# Substitutions in an antibody Fv against a DUF493 domain-containing protein

The target is a DUF493 domain-containing protein from Ceratopteris richardii, possibly a single domain of it: MANGVDRSVEIIEGPEPGYFEVHVRCPKRPTVVELVIIAVERMSSRLYSLNLSMEPSISLSVVAKKAEGRTSEDLAILHDMLKALIDVP

The starting Fv, numbered sequentially along each chain, with its residues marked VH or VL to distinguish them from the target's: VH: QVQLQESGAGLVKPSETLSLTCGVAGGSISSYSWSWIRQPPGKGLEWIGEINSYGIPLYNPSLKSRVTISVDTSKSQFSLKLSSVTAADTAVYYCARLDHSNGRTPYFDYWGQGTLVTVSS VL: DIQMTQSPSILSASVGDRVTITCRASQSVYIFLAWYQQKPGKAPTLVIYDASKLASGVPSRFSGTESGTEFTLTISSLQPDDFATYYCQQNFGFPITFGQGTKLEIK

Predicted structure:
């Protein structure tokens, strides 16, 4: 059975109020990096850093600050969005 | 207040490239996401794609091989190119701003007036 | 794609009526649902965002509700200015999608 690349999404809040990190690992697929970045951006007032490794698979880490009015519940929704984006067969 | 205005040729021949520019006045282009949306005459709305404040584009999969969206911050403009057009691409084309910075779920808060592009020989 | 299905396609009503337009998502979009109003020859304008919140300058006779995957736009007492086409739009999934529209016309 050919098996290679884990699919994972992790969101970590803090330690500074409003800040969060998103860590995504998934197989290479057209537009997946753009989809992840834009999904995180839509929950954020600002993106502070992007770290991308593309070989052998996608590993993307984003540091951001929640948009004003967004909560931990919105980050749970973001996690579901990101899981749906990367769970393509 | 922010104003958006589409410009470009209103008639395009089949198989050629549709090209539109959206001018942005009264606000910074570099702080928002910018979208193109079209509406065939008498029909509903279709999102074509967007480009975000970092210059990253995202395109509707139904159109992705034919679409390019770009931004020129020095001219406060963003653009649409749609290649290999057919009669099915005849529509009113709108540019629109997407704002997600103030705790809102992102929605289109400013729209241009729209420009009809007809694909005909 | 997340399909947004509006009903009815055409709604005939009189000034003063209470009208309800529905939009059903093919899967959960949480509160990531907006309503737009469009008059002939004009661009759409935002009416409701976050499923239930009024956009700036929108009269209080407009309201939005959400139950699971079903969303409603209600106008409590229809005014002449409200005859238009209404679209719902989701921004949870990719791509962004709109409902097919509901034309609200004078009876």
């Amino acid at each position: 059975m050919a098996n290679g690349v884990d699919r994972s999404v992790e969101i970590i809040e803090g330690p500074e109020p409003g800040y969060f990190e998103v860590h995504v690992r998934c197989p290479k697929r057209p537009t997946v990096v753009e989809l992840v970045i834009i999904a995180v951006e839509r929950m954020s007032s600002r993106l502070y850093s992007l770290n991308l490794s593309m070989e052998p698979s996608i590993s993307l880490s984003v540091v951001a600050k929640k948009a004003e009015g967004r909560t931990s519940e919105d980050l749970a929704i973001l996690h579901d969005m990101l899981k749906a984006l990367i769970d393509v067969p | 207040q922010v104003q958006l205005q589409e410009s470009g040729a209103g008639l395009v021949k089949p198989s050629e490239t549709l090209s539109l520019t959206c001018g942005v006045a009264g606000g910074s282009i570099s702080s928002y996401s910018w979208s193109w949306i079209r509406q065939p005459p008498g029909k509903g709305l279709e999102w074509i794609g967007e480009i975000n404040s970092y210059g990253i584009p995202l395109y509707n999969p139904s159109l992705k091989s034919r679409v390019t969206i770009s931004v020129d911050t020095s001219k406060s403009q963003f653009s649409l190119k749609l290649s290999s057009v057919t009669a099915a691409d005849t529509a009113v084309y709108y540019c629109a701003r997407l704002d997600h910075s103030n705790g809102r779920t992102p929605y289109f808060d400013y729209w241009g007036q729209g420009t009809l592009v007809t694909v005909s020989s | 794609d997340i399909q947004m299905t509006q009903s009815p396609s055409i709604l005939s009503a009189s000034v003063g009526d209470r009208v309800t337009i529905t939009c059903r998502a093919s899967q959960s979009v949480y509160i990531f649902l907006a309503w737009y109003q469009q008059k002939p020859g004009k661009a759409p304008t935002l009416v409701i965002y976050d499923a239930s919140k009024l956009a700036s300058g929108v009269p209080s006779r407009f309201s939005g509700t959400e139950s699971g995957t079903e969303f409603t736009l209600t106008i409590s007492s229809l005014q002449p200015d409200d005859f238009a086409t209404y679209y719902c739009q989701q921004n949870f999934g990719f791509p962004i999608t709109f409902g097919q529209g509901t034309k609200l016309e004078i009876k």

All structures and binding changes described here are computed predictions rather than measurements.

## VH G103L + VL F32H

The predicted effect of VH G103L + VL F32H on binding is strongly unfavorable. In the parent, the best design so far, VH G103 forms a backbone hydrogen bond with E68, and VL F32 rests against M43, I77 and M81. The variant cannot be placed reliably. Polar histidine may suit that hydrophobic patch poorly, but the two substitutions cannot be judged separately.

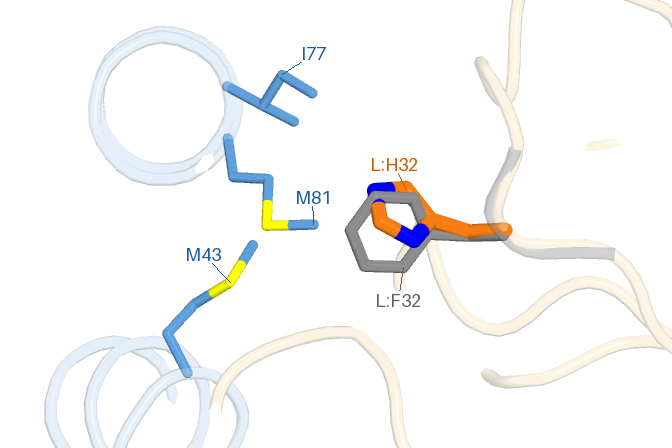
VL F32H laid onto the parent's pose near M43, I77 and M81, with the old side chain gray, the new one orange and target residues blue. Dashes in these pictures mark polar contacts in a single prediction; some don't hold up in repeat predictions, and the text doesn't count them.

## VH Y54F + VH L58M

The VH Y54F + VH L58M variant is predicted to bind far more weakly than the parent. VH Y54 lies against E41 and L47 and hydrogen-bonds to the L47 backbone, while VH L58 meets L35 and I38. Removing the tyrosine hydroxyl could cost that bond, although the variant's pose is uncertain and methionine may also contribute.

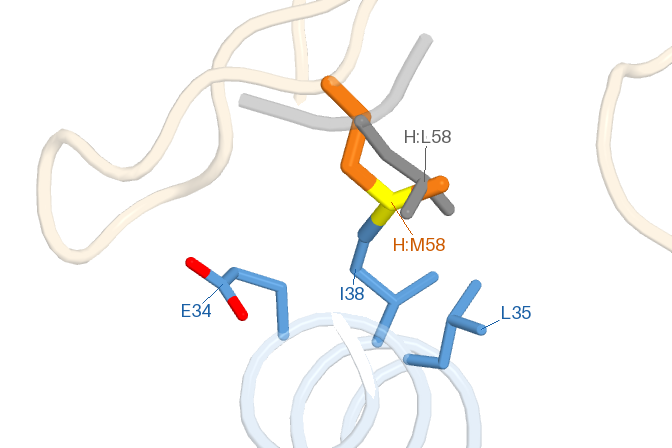
VH L58M beside target E34, L35 and I38.

## VH I56T

For VH I56T, binding is expected to fall sharply. The isoleucine contacts E34 and I37 on a target helix, and threonine yields no dependable pose. A smaller, more polar side chain probably covers this surface less well.

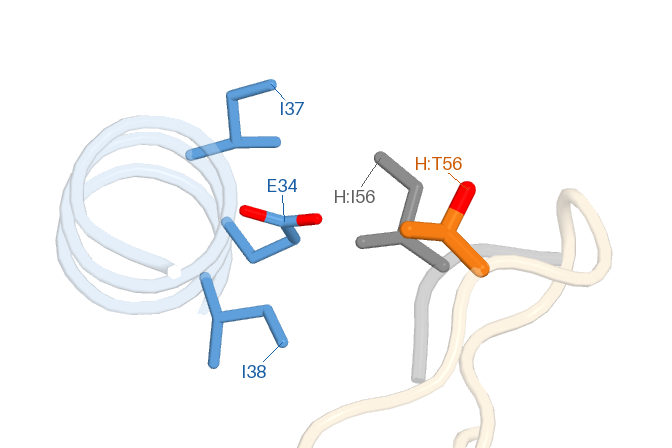
VH I56T laid onto the parent's pose near target E34, I37 and I38.

## VH S101Y + VH R104E

VH S101Y + VH R104E amounts to a neutral change in modelled binding, and the parent is retained. VH S101 only grazes A67 and E68, whereas tyrosine lies against E41 and hydrogen-bonds to it. Meanwhile, the backbone bond from VH R104 to R70 disappears, so gain and loss may cancel.

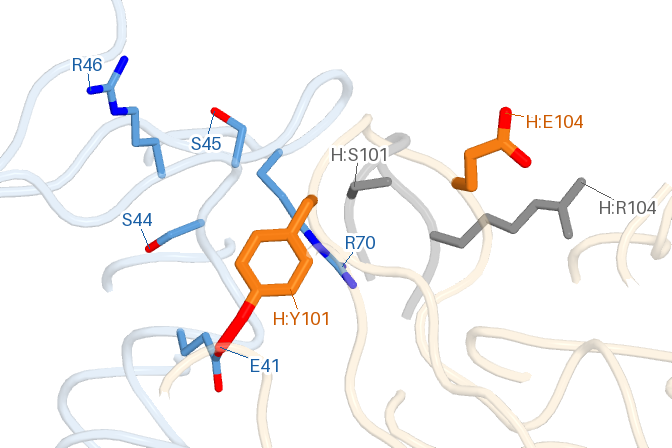
VH S101Y + VH R104E with target E41, S44, S45, R46 and R70.

## VL F32W

The prediction for VL F32W is a gain in binding, and this variant becomes the parent. Tryptophan keeps the contacts with M43, I77 and M81, and VH I56 additionally reaches I38. The larger ring plausibly covers the hydrophobic patch more fully, with the flexible methionines adapting around it.

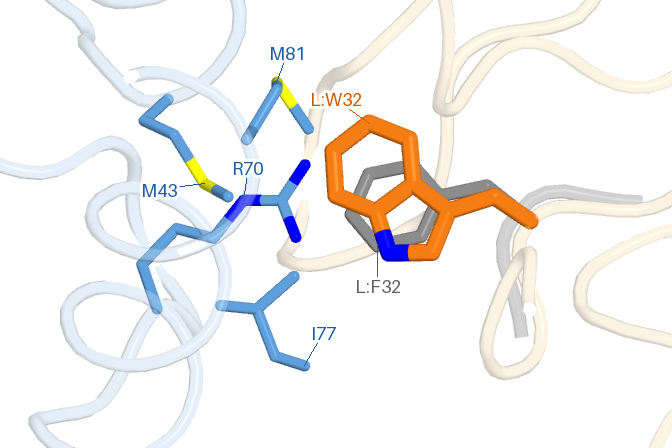
VL F32W among target M43, R70, I77 and M81.

## VH Y54V

Following VH Y54V, the modelled complex shows impaired binding. Valine makes no lasting target contact, giving up the tyrosine's packing against E41 and L47 and its bond to the L47 backbone. It appears too short to reach this strand.

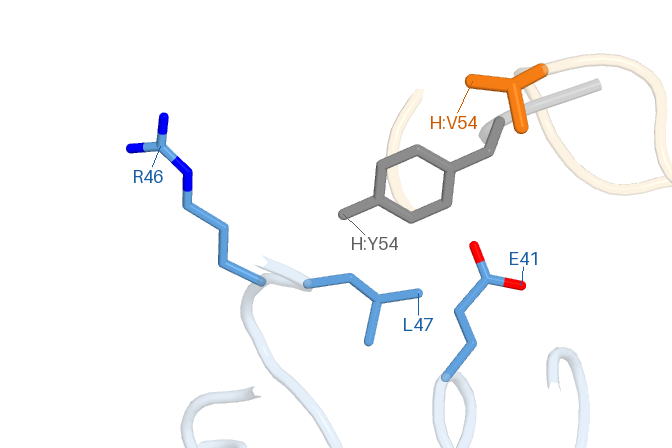
VH Y54V near target E41, R46 and L47.

## VH L58V + VL F92Y

The computed effect of VH L58V + VL F92Y on binding is favorable, and both are carried forward. VH V58 retains L35 and I38 and adds E34, while VL Y92 lies against I77 and M81 as phenylalanine does. Contact with I38 also passes from VH I56 to VH N52. The shorter valine may let the loop settle differently on the helix, but neither substitution is tested alone.

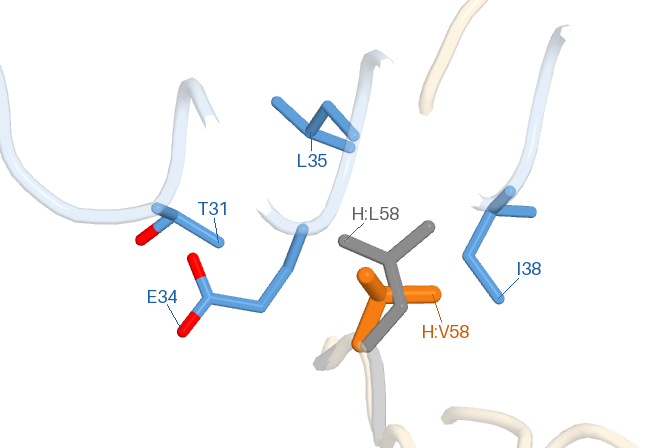
VH L58V beside target T31, E34, L35 and I38.

## VL F94P

Predicted binding of the VL F94P variant is far weaker than the parent's. Both residues touch L35, and VH H100 gains contact with E41, so the contacts do not explain the loss. Proline may distort the loop or bury less surface than the aromatic ring.

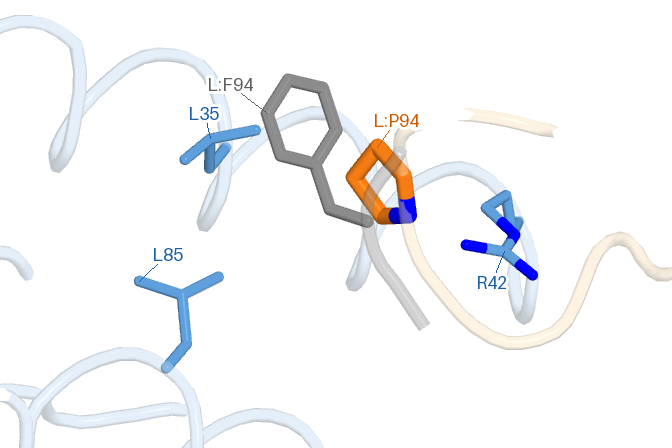
VL F94P with target L35, R42 and L85.

## VL A55G

With VL A55G, binding is expected to hold, and the parent stays. Neither alanine nor glycine steadily engages the target, so the methyl group seems dispensable.

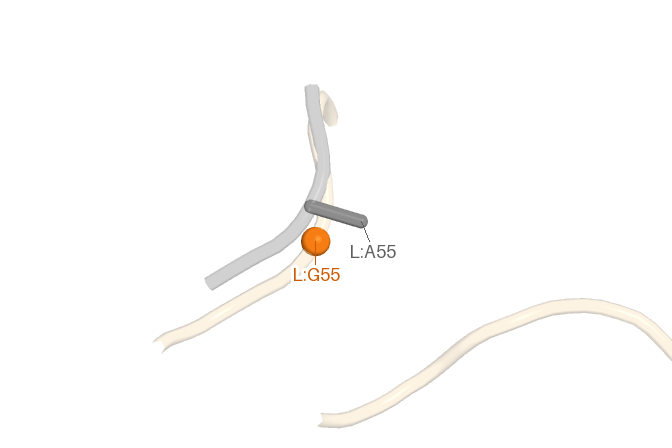
VL A55G, with no target residue close enough to be drawn.

## VH G103P + VL N91D

VH G103P + VL N91D is a downgrade to predicted binding. VL D91 turns a hydrogen bond with R42 into a salt bridge, while VH P103 trades the backbone bond to E68 for packing against E68 and G69. VH H100 gains contact with E41 but loses a bond to the R42 backbone. Whatever the new charge pair contributes, it does not rescue the combination.

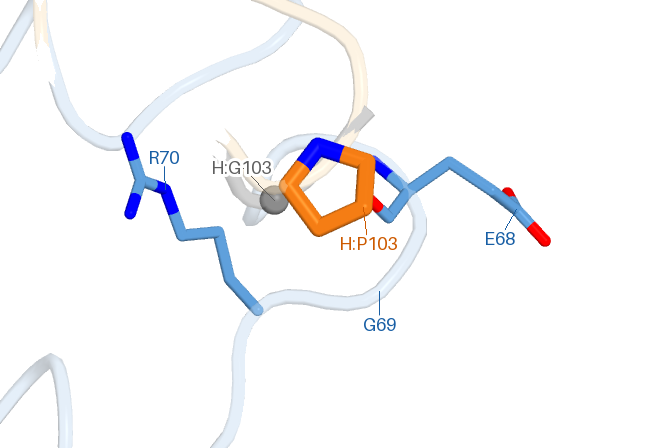
VH G103P beside target E68, G69 and R70.

## VH Y54R

The prediction for VH Y54R is a large loss of binding. Arginine forms a salt bridge with E41 but abandons L47, and VH S53 loses its hydrogen bond to E41. Together with the valine result, this suggests that charge pairing cannot replace tyrosine's ring packing and its bond to the strand.

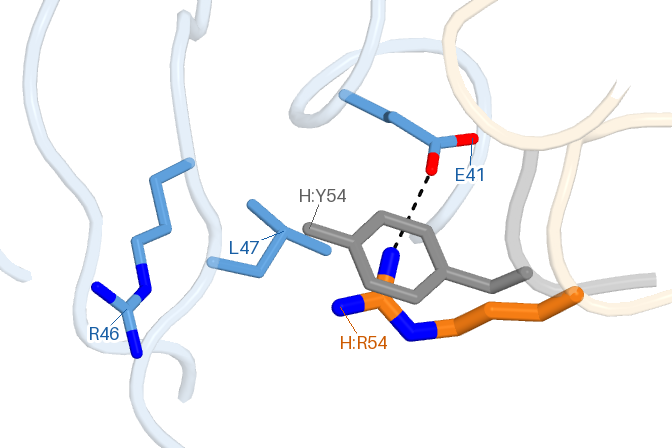
VH Y54R near target E41, R46 and L47.

## VH T105Q

After VH T105Q, the complex shows weaker computed binding. Both residues merely brush R70, so their direct contacts explain little. VH H100 loses its bond to the R42 backbone, which may reflect a change in loop shape.

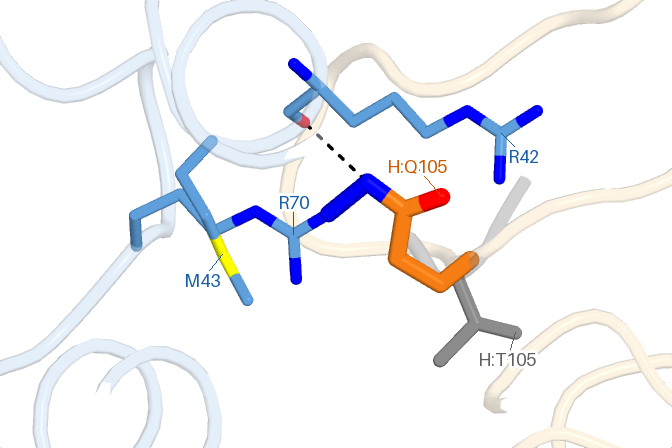
VH T105Q with target R42, M43 and R70.

## VH G103P

On its own, VH G103P has an unfavorable predicted effect on binding. The bond to E68 gives way to contact with G69 and a backbone bond to R70, and VH H100 again loses its bond to the R42 backbone. Proline is thus detrimental without VL N91D, perhaps because it restricts a loop that needs flexibility.

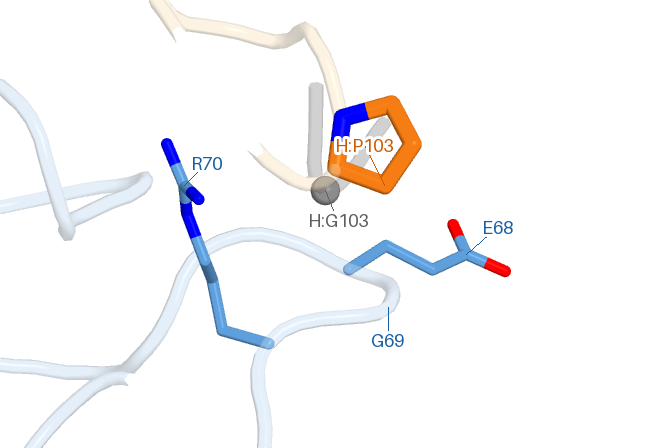
VH G103P near target E68, G69 and R70.

## VH N102S + VH G103S

The VH N102S + VH G103S variant is predicted to bind on par with the parent and is not kept. VH S102 loses a marginal contact with E68, and the backbone bond at VH position 103 moves from E68 to R70.

Elsewhere, VH H100 shifts its backbone partner from R42 to E41 and VH L98 meets R42, while VH S53 releases E41 and VL W32 releases I77. The E68 bond therefore seems replaceable, which points to rigidity as proline's drawback.

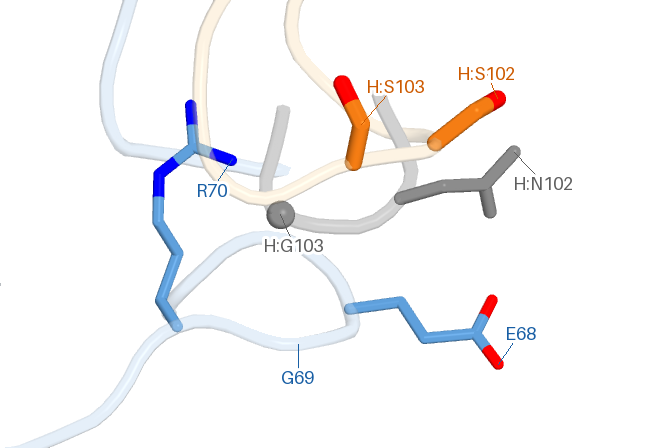
VH N102S + VH G103S beside target E68, G69 and R70.

## VH S53N

For VH S53N, binding is expected to fall. Serine hydrogen-bonds to E41, whereas asparagine scarcely reaches it. VH P106 also leaves R42, although VH I56 regains I38. The likely cost is a polar side chain that gives up its partner without finding another.

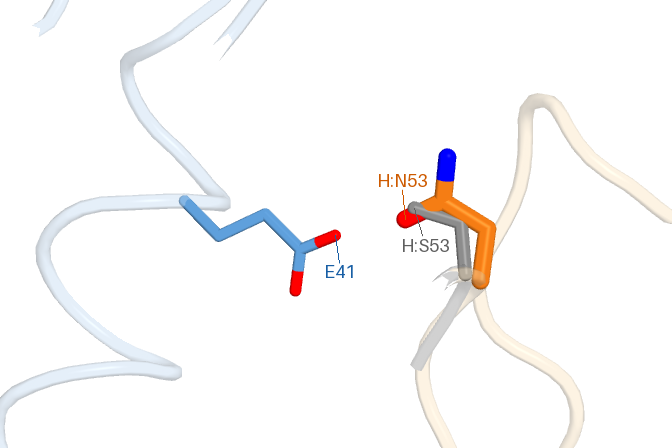
VH S53N beside target E41.

## VL Y30H

VL Y30H can be regarded as neutral for modelled binding, leaving the parent in place. Tyrosine contacts I77 and hydrogen-bonds to D80, while histidine only skims D80. Either these contacts matter little, or changes elsewhere compensate: VH L98 meets R42, and VH H100 switches from the backbone of R42 to that of E41.

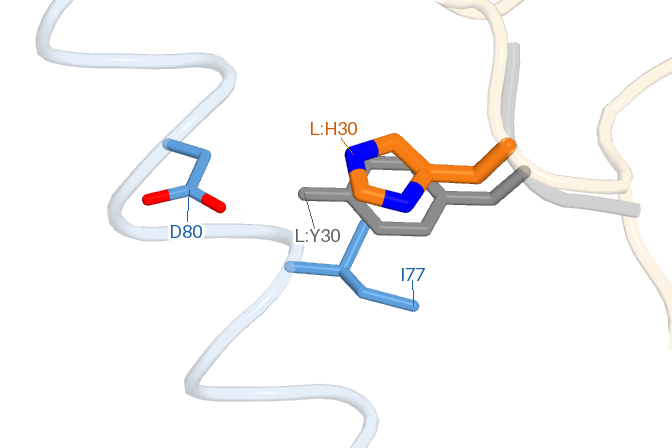
VL Y30H near target I77 and D80.

## VH N52K

The computed outcome for VH N52K is a large loss of binding. Asparagine sits against I38 and E41 and hydrogen-bonds to the latter, but the lysine variant has no trustworthy pose. Although its charge complements E41, lysine may be too long for this space.

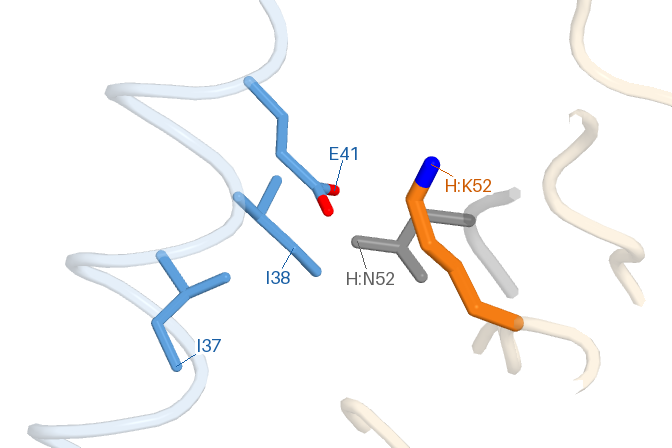
VH N52K among target I37, I38 and E41.

## VH S53K

Following VH S53K, the complex shows improved predicted binding, and the substitution is kept. Lysine exchanges the hydrogen bond with E41 for one with the S45 backbone. VH R104 gains a salt bridge with D74, VH E50 meets I38, and VH G103 bonds to R70 instead of E68. Packing is lost between VH N52 and E41 and between VH P106 and R42. Unlike asparagine, lysine seems long enough to find a new partner, although the wider rearrangement may also contribute.

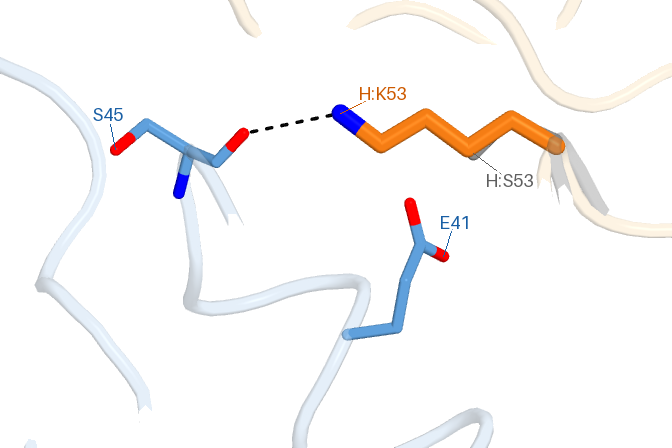
VH S53K with target E41 and S45.

## VH S53K + VH L58V + VL F32W + VL F92Y

The best design overall carries these four substitutions and is predicted to bind far better than the starting Fv.

Its sequence is: VH: QVQLQESGAGLVKPSETLSLTCGVAGGSISSYSWSWIRQPPGKGLEWIGEINKYGIPVYNPSLKSRVTISVDTSKSQFSLKLSSVTAADTAVYYCARLDHSNGRTPYFDYWGQGTLVTVSS VL: DIQMTQSPSILSASVGDRVTITCRASQSVYIWLAWYQQKPGKAPTLVIYDASKLASGVPSRFSGTESGTEFTLTISSLQPDDFATYYCQQNYGFPITFGQGTKLEIK

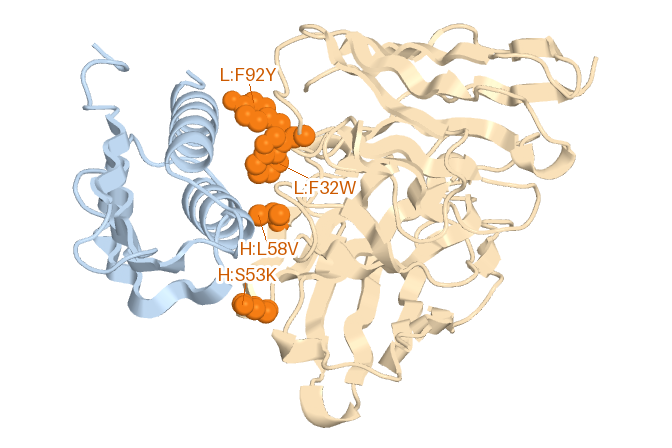
The whole final complex, with the target pale blue, the binder pale orange and the side chains that differ from the start as orange spheres.

The predictions favor aromatic residues over the target's hydrophobic patch of M43, I77 and M81, with tryptophan at VL 32 and tyrosine or phenylalanine at VL 92. Along the helix from E34 to I38, they favor nonpolar side chains: isoleucine at VH 56, phenylalanine at VL 94, and valine at VH 58, the last tested only alongside VL F92Y.

Around these patches, the favored polar contacts run to the target's backbone, from tyrosine at VH 54 to L47 and from lysine at VH 53 to S45. The best design also keeps a compact asparagine at VH 52, holds R42 with VH E50, VH H100 and VL N91, and pairs VH R104 with D74.

The predictions disfavor proline at VH 103 or VL 94, threonine at VH 56, valine at VH 54, asparagine at VH 53 and glutamine at VH 105. Positive charge near E41 is favored at VH 53 but strongly disfavored at VH 52 and VH 54, which suggests that a side chain's fit matters more here than its charge.